# An antibody Fv against a plant cystatin

The starting design is an antibody Fv that sits across a cystatin domain-containing protein from Brassicaceae, with the light chain making most of the contact. Every structure and outcome here comes from prediction, and no affinity has been measured.

Target: MKEEIGYLCGGWGPVRDIKDPHVEFIAKFAISEHNKQNNSGLRFQKKVVSGDMQPVSGMNYRLVFDVSDGDDGGSKTYEAQVYQACLDCRALAYFKPVN

Starting design: VH: EVQLQESGPSLVKPSQTLSLTCSVTGDSVEDYEWSWIRKFPGNKLEYMGYIDHRGSTYYHPSLKSRISITRDTSKNQYYLQLNSVTTEDTATYYCASDSQGVWGAGTTVTVSS VL: DIVLTQSPATLSVTPGDSVSLSCRASQSVGTNLHWYQQKSHESPRLLIKYAFILQSGIPSRFSGSGSGTDFTLSINSVETEDFGMYFCQQRLGSPDTFGGGTKLEIK

Predicted starting complex, target first:
């Protein structure tokens, strides 16, 4: 019963193919944009862990992925939301750590 | 490189069960979503359903009462079963990986007495 | 169901012409709209994924645009190999649906 309502409520649904190159591209955009805005050097680590998408006039992506910060070998998990409406029309809404 | 090939009968009688096999090479049926799509005379495409990486299925609501999609991971195959067929089920049937945009060559199935 | 309406149903052109094919969704699909080409006796071939992402091996004369409910496939300078059927597909809603197709034919 609750599962039948979850997708329709809120308008967010899971990314069906998390291995899609486009999904990885969106995560890398989020990292690149975050780095520019914060003068940082985070690097994408291997794969996107999970994600959701929401249709609006374009598409909102909410992705969870791992990044590295420098050479210490440590990785951290972040969540980012990216809006995309055209090939070169993307905006980072937020980029935050996942605890 | 992923490749898909359909196999099965080309002629099925009304009220019988249509059974098709999709043989997958180049990727595992345990990855991605694997679908069945059919094309009716007149070029209308209908998405029939899929089986996901966990083995969970989704079916078109109009077919839900008579469709089954299954897989055999040891053979790297997945299957379509459509019960109680009528002449309206005459179509070319494709197996496909939707996310990779790769389709089999298709197999034409005629439902006729 | 999300209905995809393609227009025109048939488009007759001369090689070298540039054309635009329309796909309209009955509700927003965001950018989850994909374009296929199907020539006679062949399986569909993915051209554009996620409204505007050109697939590997597809000539750059193909491009896609749009989001939400209105989408366009453009072919700049049509070549003889481009004649055939074009379908849009949405993979957001349940069930996944296809448009009725546009036939691109030689004038």
């Amino acid at each position: 019963m609750k599962e039948e309502i979850g997708y329709l409520c809120g308008g967010w649904g899971p990314v069906r193919d998390i291995k899609d190159p486009h999904v990885e591209f969106i995560a890398k955009f989020a990292i690149s944009e975050h780095n520019k805005q914060n003068n940082s050097g985070l690097r994408f680590q291997k794969k996107v862990v999970s994600g959701d998408m929401q249709p609006v006039s374009g598409m909102n992506y909410r992705l969870v992925f791992d990044v590295s910060d420098g050479d210490d070998g440590g990785s951290k998990t972040y969540e980012a939301q990216v809006y995309q409406a055209c090939l070169d029309c993307r905006a980072l809404a937020y980029f935050k750590p996942v605890n | 490189e992923v490749q898909l090939q359909e196999s099965g009968p080309s002629l099925v009688k009304p009220s019988q069960t249509l059974s098709l096999t999709c043989s997958v090479t180049g990727d595992s049926v345990e990855d991605y979503e694997w679908s069945w799509i059919r094309k009716f005379p007149g070029n209308k495409l209908e998405y029939m359903g899929y089986i996901d990486h966990r083995g969970s299925t989704y079916y078109h609501p109009s077919l839900k009462s008579r469709i089954s999609i299954t897989r055999d991971t040891s053979k790297n195959q997945y299957y379509l079963q459509l019960n109680s067929v009528t002449t309206e089920d005459t179509a070319t049937y494709y197996c496909a990986s939707d996310s990779q945009g790769v389709w089999g060559a298709g197999t034409t199935v005629t439902v006729s007495s | 169901d999300i209905v995809l309406t393609q227009s025109p149903a048939t488009l007759s052109v001369t090689p070298g012409d540039s054309v635009s094919l329309s796909c309209r969704a009955s509700q927003s699909v965001g950018t989850n709209l994909h374009w296929y080409q199907q020539k006679s006796h062949e399986s569909p071939r993915l051209l554009i994924k996620y409204a505007f992402i050109l697939q590997s091996g597809i000539p750059s004369r193909f491009s896609g645009s749009g989001s939400g409910t209105d989408f366009t496939l453009s072919i700049n300078s049509v070549e003889t190999e481009d004649f055939g059927m074009y379908f849009c597909q949405q993979r957001l809603g349940s069930p996944d649906t296809f448009g009725g197709g546009t036939k691109l034919e030689i004038k």

Heavy and light chain residues carry the prefixes H: and L:, and target residues have none. Numbering is sequential along each chain.

Both chains meet a charged target loop. H:E33 and L:D96 form salt bridges with R16, H:D31 with K19, and L:K49 with D20. CDR-L2 rests against H22 and the stretch from Q84 to L87, while CDR-L1 lies beside V56 to G58. Each mutant is compared with the incumbent, the best design so far.

## The light chain rim and the charged loop

The first mutant is L:G30Y + L:Y50H. L:G30 skims the target from P55 to M59, and L:Y50 hydrogen-bonds to D20 and leans on H22. Predicted binding is sharply reduced, and the model cannot place the antibody reliably. Tyrosine may be too large for the glycine's spot, though the paired replacements cannot be separated.

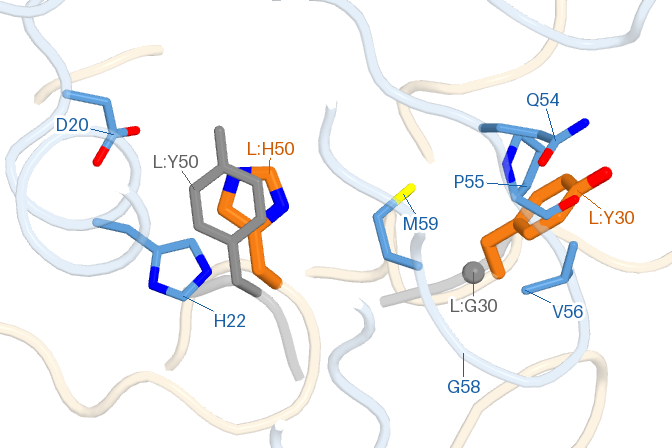
L:G30Y + L:Y50H laid onto the starting pose near D20, H22 and P55 to M59, with old side chains gray, new ones orange and target residues blue. These views use one predicted model apiece and draw its polar contacts as dashes; the discussion ignores those that don't recur across predictions.

H:E33L removes a CDR-H1 salt bridge to R16. This mutant is more likely to bind, by the model, and becomes the incumbent. The leucine lies against R16 and D17, and H:S99 gains contact with D20. Plausibly, glutamate sat uncomfortably near the acidic D17, while L:D96 already supplies R16 with a countercharge.

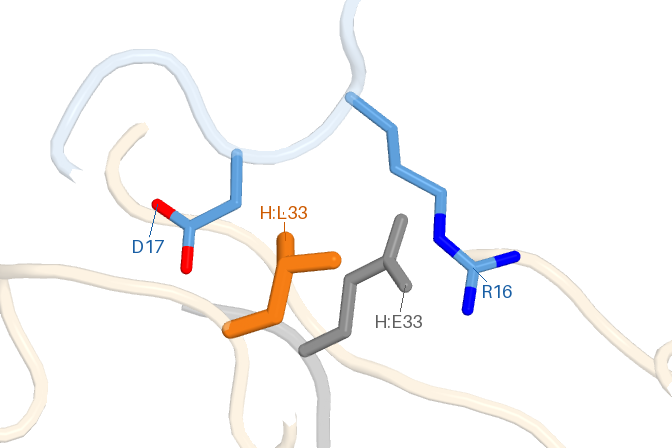
H:E33L beside R16 and D17.

## Around the helix and the methionines

In L:I53F + L:G93P, the old isoleucine only grazes H22, and the glycine has no lasting contact. Predicted binding is improved, and both replacements carry forward. L:F53 spans H22, F25 and L87, suggesting that a ring fills this largely nonpolar patch better. L:P93 stays off the target but could stiffen CDR-L3, so the credit is uncertain.

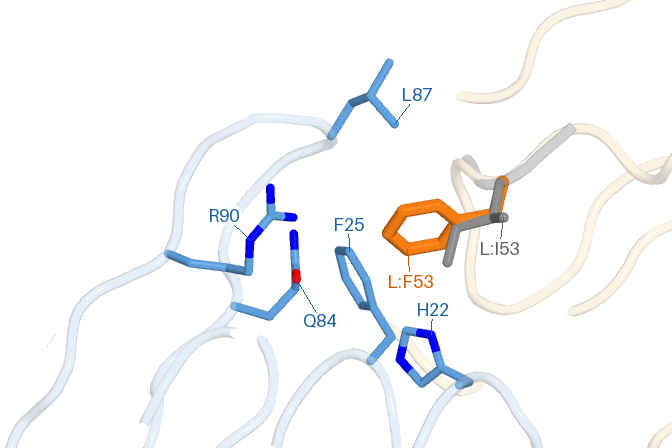
L:I53F with H22, F25, Q84, L87 and R90.

L:N32Y replaces a CDR-L1 asparagine that just brushes M53 and M59. Predicted binding is essentially unchanged, so the incumbent stays. The tyrosine settles against both methionines, usually good partners for a ring, but the added contact brings no evident benefit.

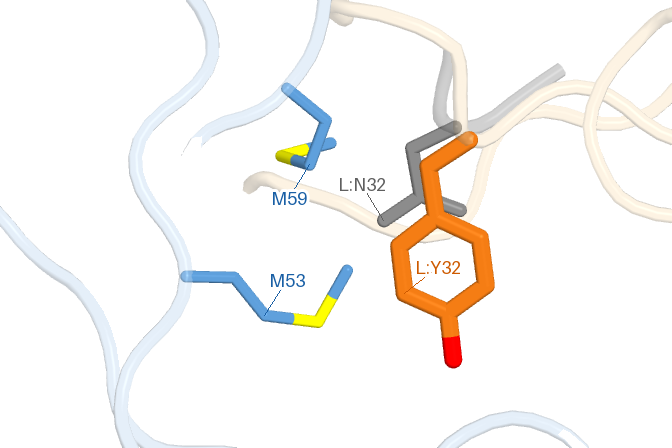
L:N32Y next to M53 and M59.

## The R16 to K19 loop and its surroundings

H:Y50Q exchanges a CDR-H2 ring that rests on R16. The model finds this mutant about as likely to bind, and it is set aside. Glutamine hydrogen-bonds to R16, apparently an even trade for the ring's packing.

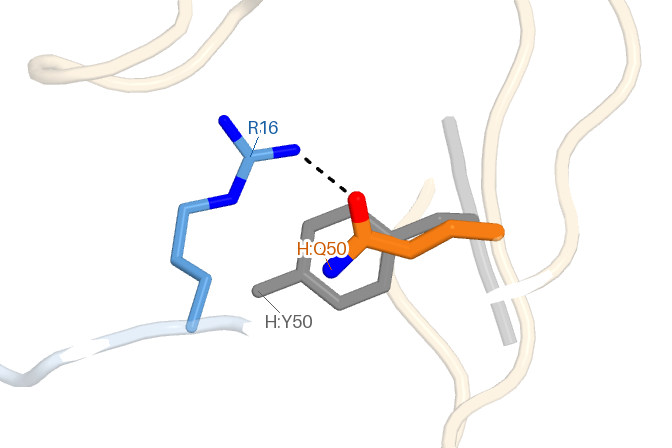
H:Y50Q beside R16.

H:D31W + L:G30R + L:R91L alters the salt bridge partner of K19, the glycine near P55 to M59, and an arginine lying against the like-charged R16. The combination is expected to reduce affinity greatly, and no dependable pose emerges. Both mutants that enlarge L:G30 lose their pose, which suggests crowding, although neither isolates that position.

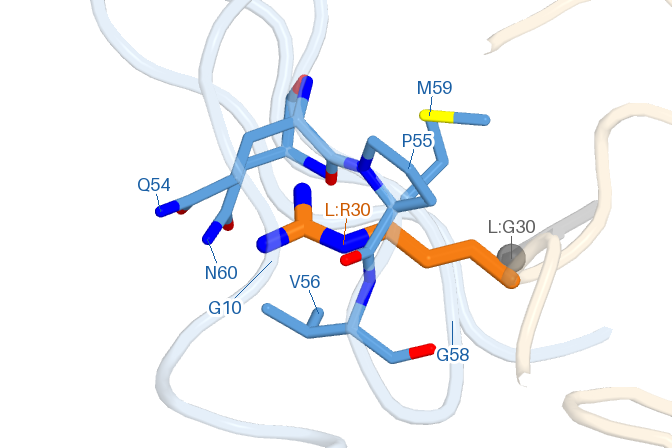
L:G30R laid onto the incumbent's pose, near G10, Q54 to V56 and G58 to N60.

H:Q100H changes a CDR-H3 residue with no persistent target contact. Predicted binding holds level, and the incumbent stands. The histidine also stays clear of the target, though neighboring H:S99 picks up a hydrogen bond to D20.

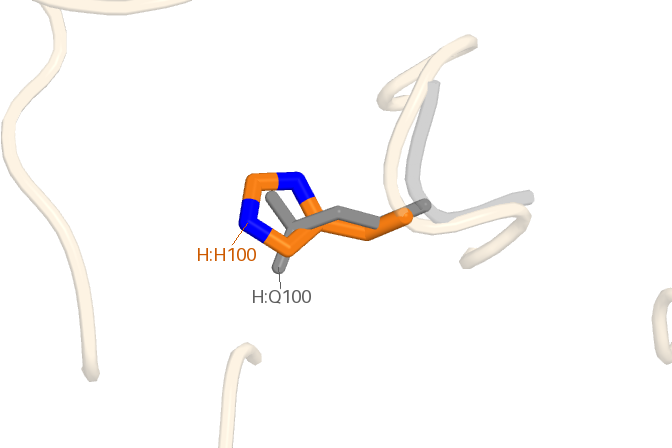
H:Q100H, with no target residue close enough to draw.

## The light chain's central contacts

L:Y50H + L:R91P + L:L92D replaces the tyrosine at D20 and H22, the arginine against R16, and a leucine touching M53. This mutant is less likely to bind, by the model, and is dropped. L:H50 keeps H22 but loses the D20 hydrogen bond, L:P91 hydrogen-bonds to R16 through its backbone, and L:D92 only skims P14 and M53. Putting a charge beside nonpolar residues is one possible cost.

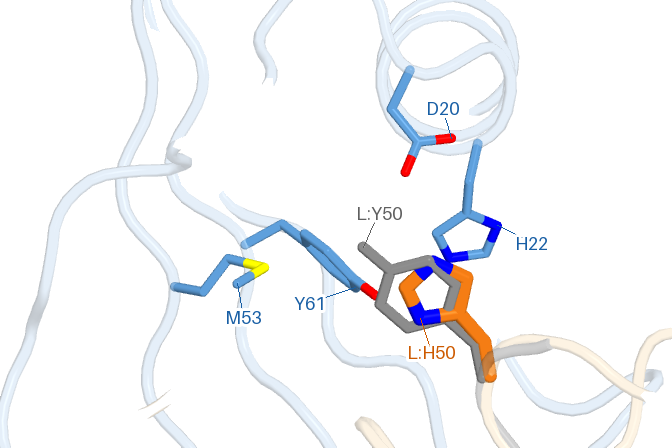
L:Y50H with D20, H22, M53 and Y61.

L:Y50P alone removes that same tyrosine from D20 and H22. Predicted binding hardly moves, and the tyrosine is retained. Proline still touches H22, so the hydrogen bond to D20 appears dispensable.

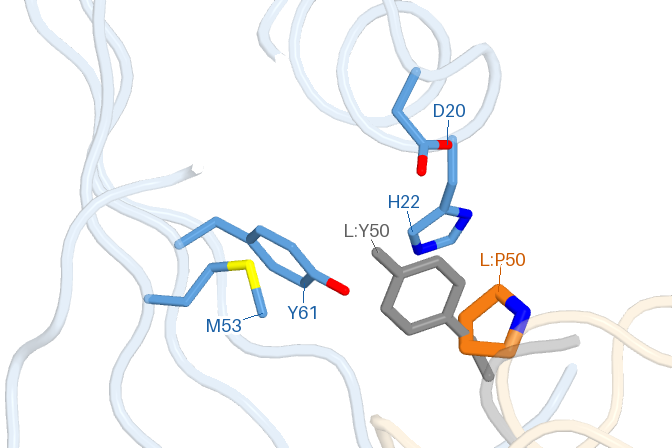
L:Y50P with D20, H22, M53 and Y61.

## Across both chains

H:W34R + H:Q100H + L:N32Y combines two positions lacking stable target contact with the asparagine near M53 and M59. Together they are expected to enhance affinity, giving a new incumbent.

L:Y32 rests on M53, while H:R34 and H:H100 remain off the target. Around them, H:D31 trades its K19 salt bridge for a backbone hydrogen bond, H:H53 meets K19, and H:S99 adds a backbone hydrogen bond to D17. H:D98 loses a salt bridge to R16. Since the other two replacements were neutral alone, H:W34R may be reshaping the heavy chain loops, but the gain could require the combination.

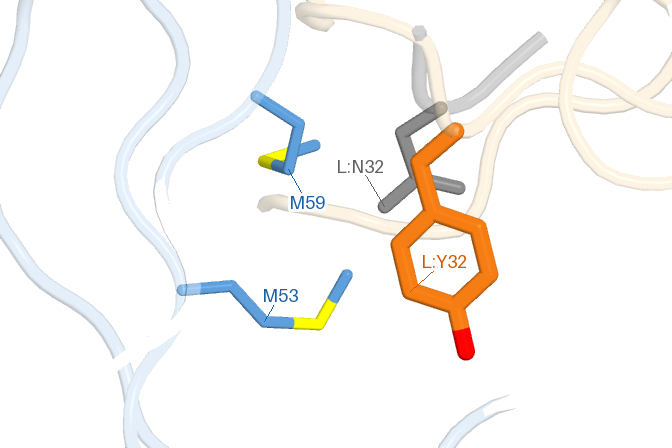
L:N32Y beside M53 and M59.

L:D96I takes away the CDR-L3 salt bridge to R16. Predicted binding is reduced, and the aspartate stays. Isoleucine touches R16 but cannot balance its charge, and H:S99 loses its backbone bond to D17. This acid probably matters as the arginine's remaining salt bridge partner.

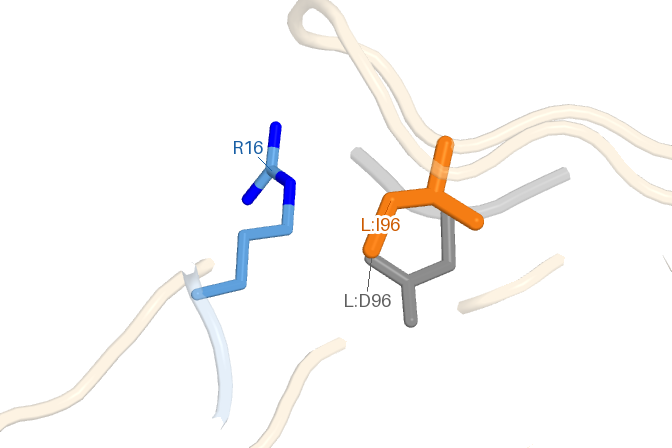
L:D96I beside R16.

L:Y32W + L:S94L changes the tyrosine on M53 and a serine that hydrogen-bonds to R16. By the model, the pair is far less likely to bind, and neither is kept. Tryptophan reaches M53, M59 and Y61, hydrogen-bonding to the last, while leucine merely lies against R16. Losing a polar partner for R16 may outweigh the wider contact, or the larger ring may shift the fit.

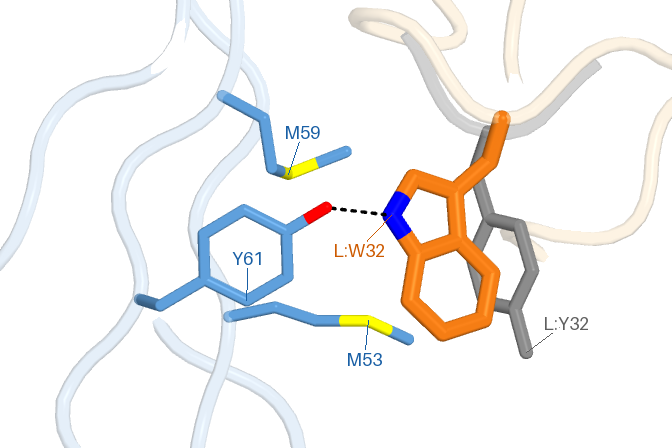
L:Y32W among M53, M59 and Y61.

## CDR-L2 and the heavy chain loops

L:Y50F removes the hydroxyl from the tyrosine touching D20 and H22. Predicted binding is unchanged, as is the incumbent. Phenylalanine keeps only H22, again suggesting that the D20 bond contributes little.

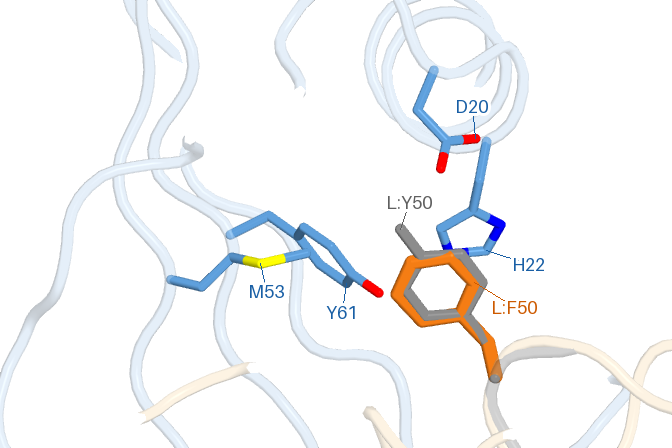
L:Y50F with D20, H22, M53 and Y61.

H:L33E + L:F53I + L:S94H restores two starting residues and replaces the serine bonded to R16. Beforehand, H:L33 touches D17, and L:F53 covers H22, F25, Q84 and L87. The model expects reduced affinity, so the mutant is passed over. H:E33 regains its R16 salt bridge, but L:I53 reaches only H22, and L:H94 touches R16 without the hydrogen bond. The result fits the earlier gains at the two reverted positions, without showing which replacement costs most.

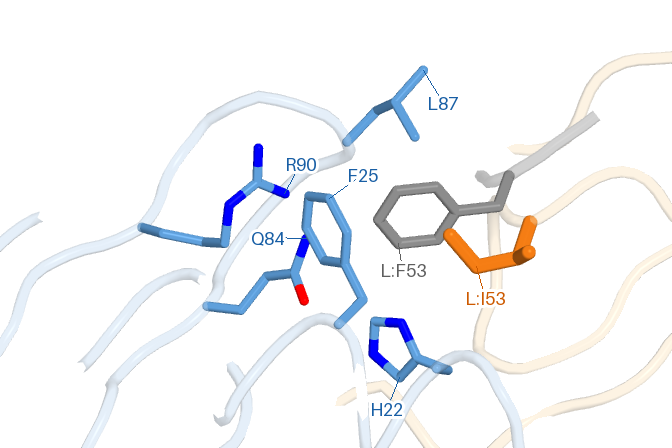
L:F53I with H22, F25, Q84, L87 and R90.

H:L33A + H:S99R + L:F52P replaces the leucine on D17, the serine hydrogen-bonded to D17, and the ring covering Q84 to L87. Predicted binding is reduced, and the incumbent remains. H:R99 forms a salt bridge with D17 and touches P21, but H:A33 loses contact, L:P52 keeps only L87, and the heavy chain lets go of K19. The new charge pair seemingly cannot repay those losses.

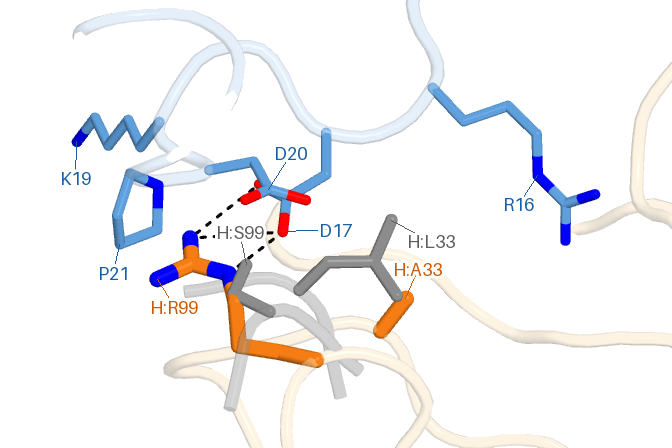
H:S99R and H:L33A beside R16, D17 and K19 to P21.

## What the target asks of a binder

The best design carries H:E33L + H:W34R + H:Q100H + L:N32Y + L:I53F + L:G93P. Its modelled interface is confident, and it is predicted to be far more likely to bind than the start.

Final design: VH: EVQLQESGPSLVKPSQTLSLTCSVTGDSVEDYLRSWIRKFPGNKLEYMGYIDHRGSTYYHPSLKSRISITRDTSKNQYYLQLNSVTTEDTATYYCASDSHGVWGAGTTVTVSS VL: DIVLTQSPATLSVTPGDSVSLSCRASQSVGTYLHWYQQKSHESPRLLIKYAFFLQSGIPSRFSGSGSGTDFTLSINSVETEDFGMYFCQQRLPSPDTFGGGTKLEIK

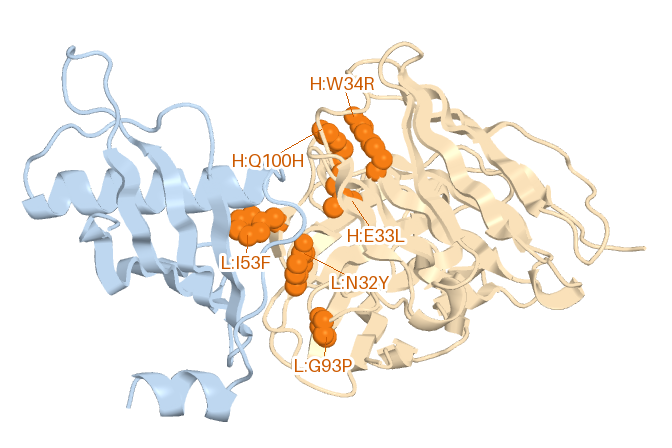
The final complex, with the target pale blue, the binder pale orange and side chains that differ from the start as orange spheres.

At the charged loop, the predictions favor an acid at L:96 for R16 and leucine over glutamate at H:33 beside D17. With less certainty, they favor small hydrogen-bonding residues at L:94 and H:99. On the patch formed by H22, F25 and Q84 to L87, they favor aromatic rings at L:52 and L:53, although both were varied only in combinations. Near M53, the preferred design has tyrosine at L:32 and leucine at L:92, while L:50 and H:50 tolerate some variety.

The clearest thing to avoid is stripping the charge from L:96. Bulk at L:30, an acid at L:92, and tryptophan at L:32 paired with leucine at L:94 also appear only in mutants with reduced predicted binding. An extra salt bridge or a broader contact is not enough by itself to earn a better prediction.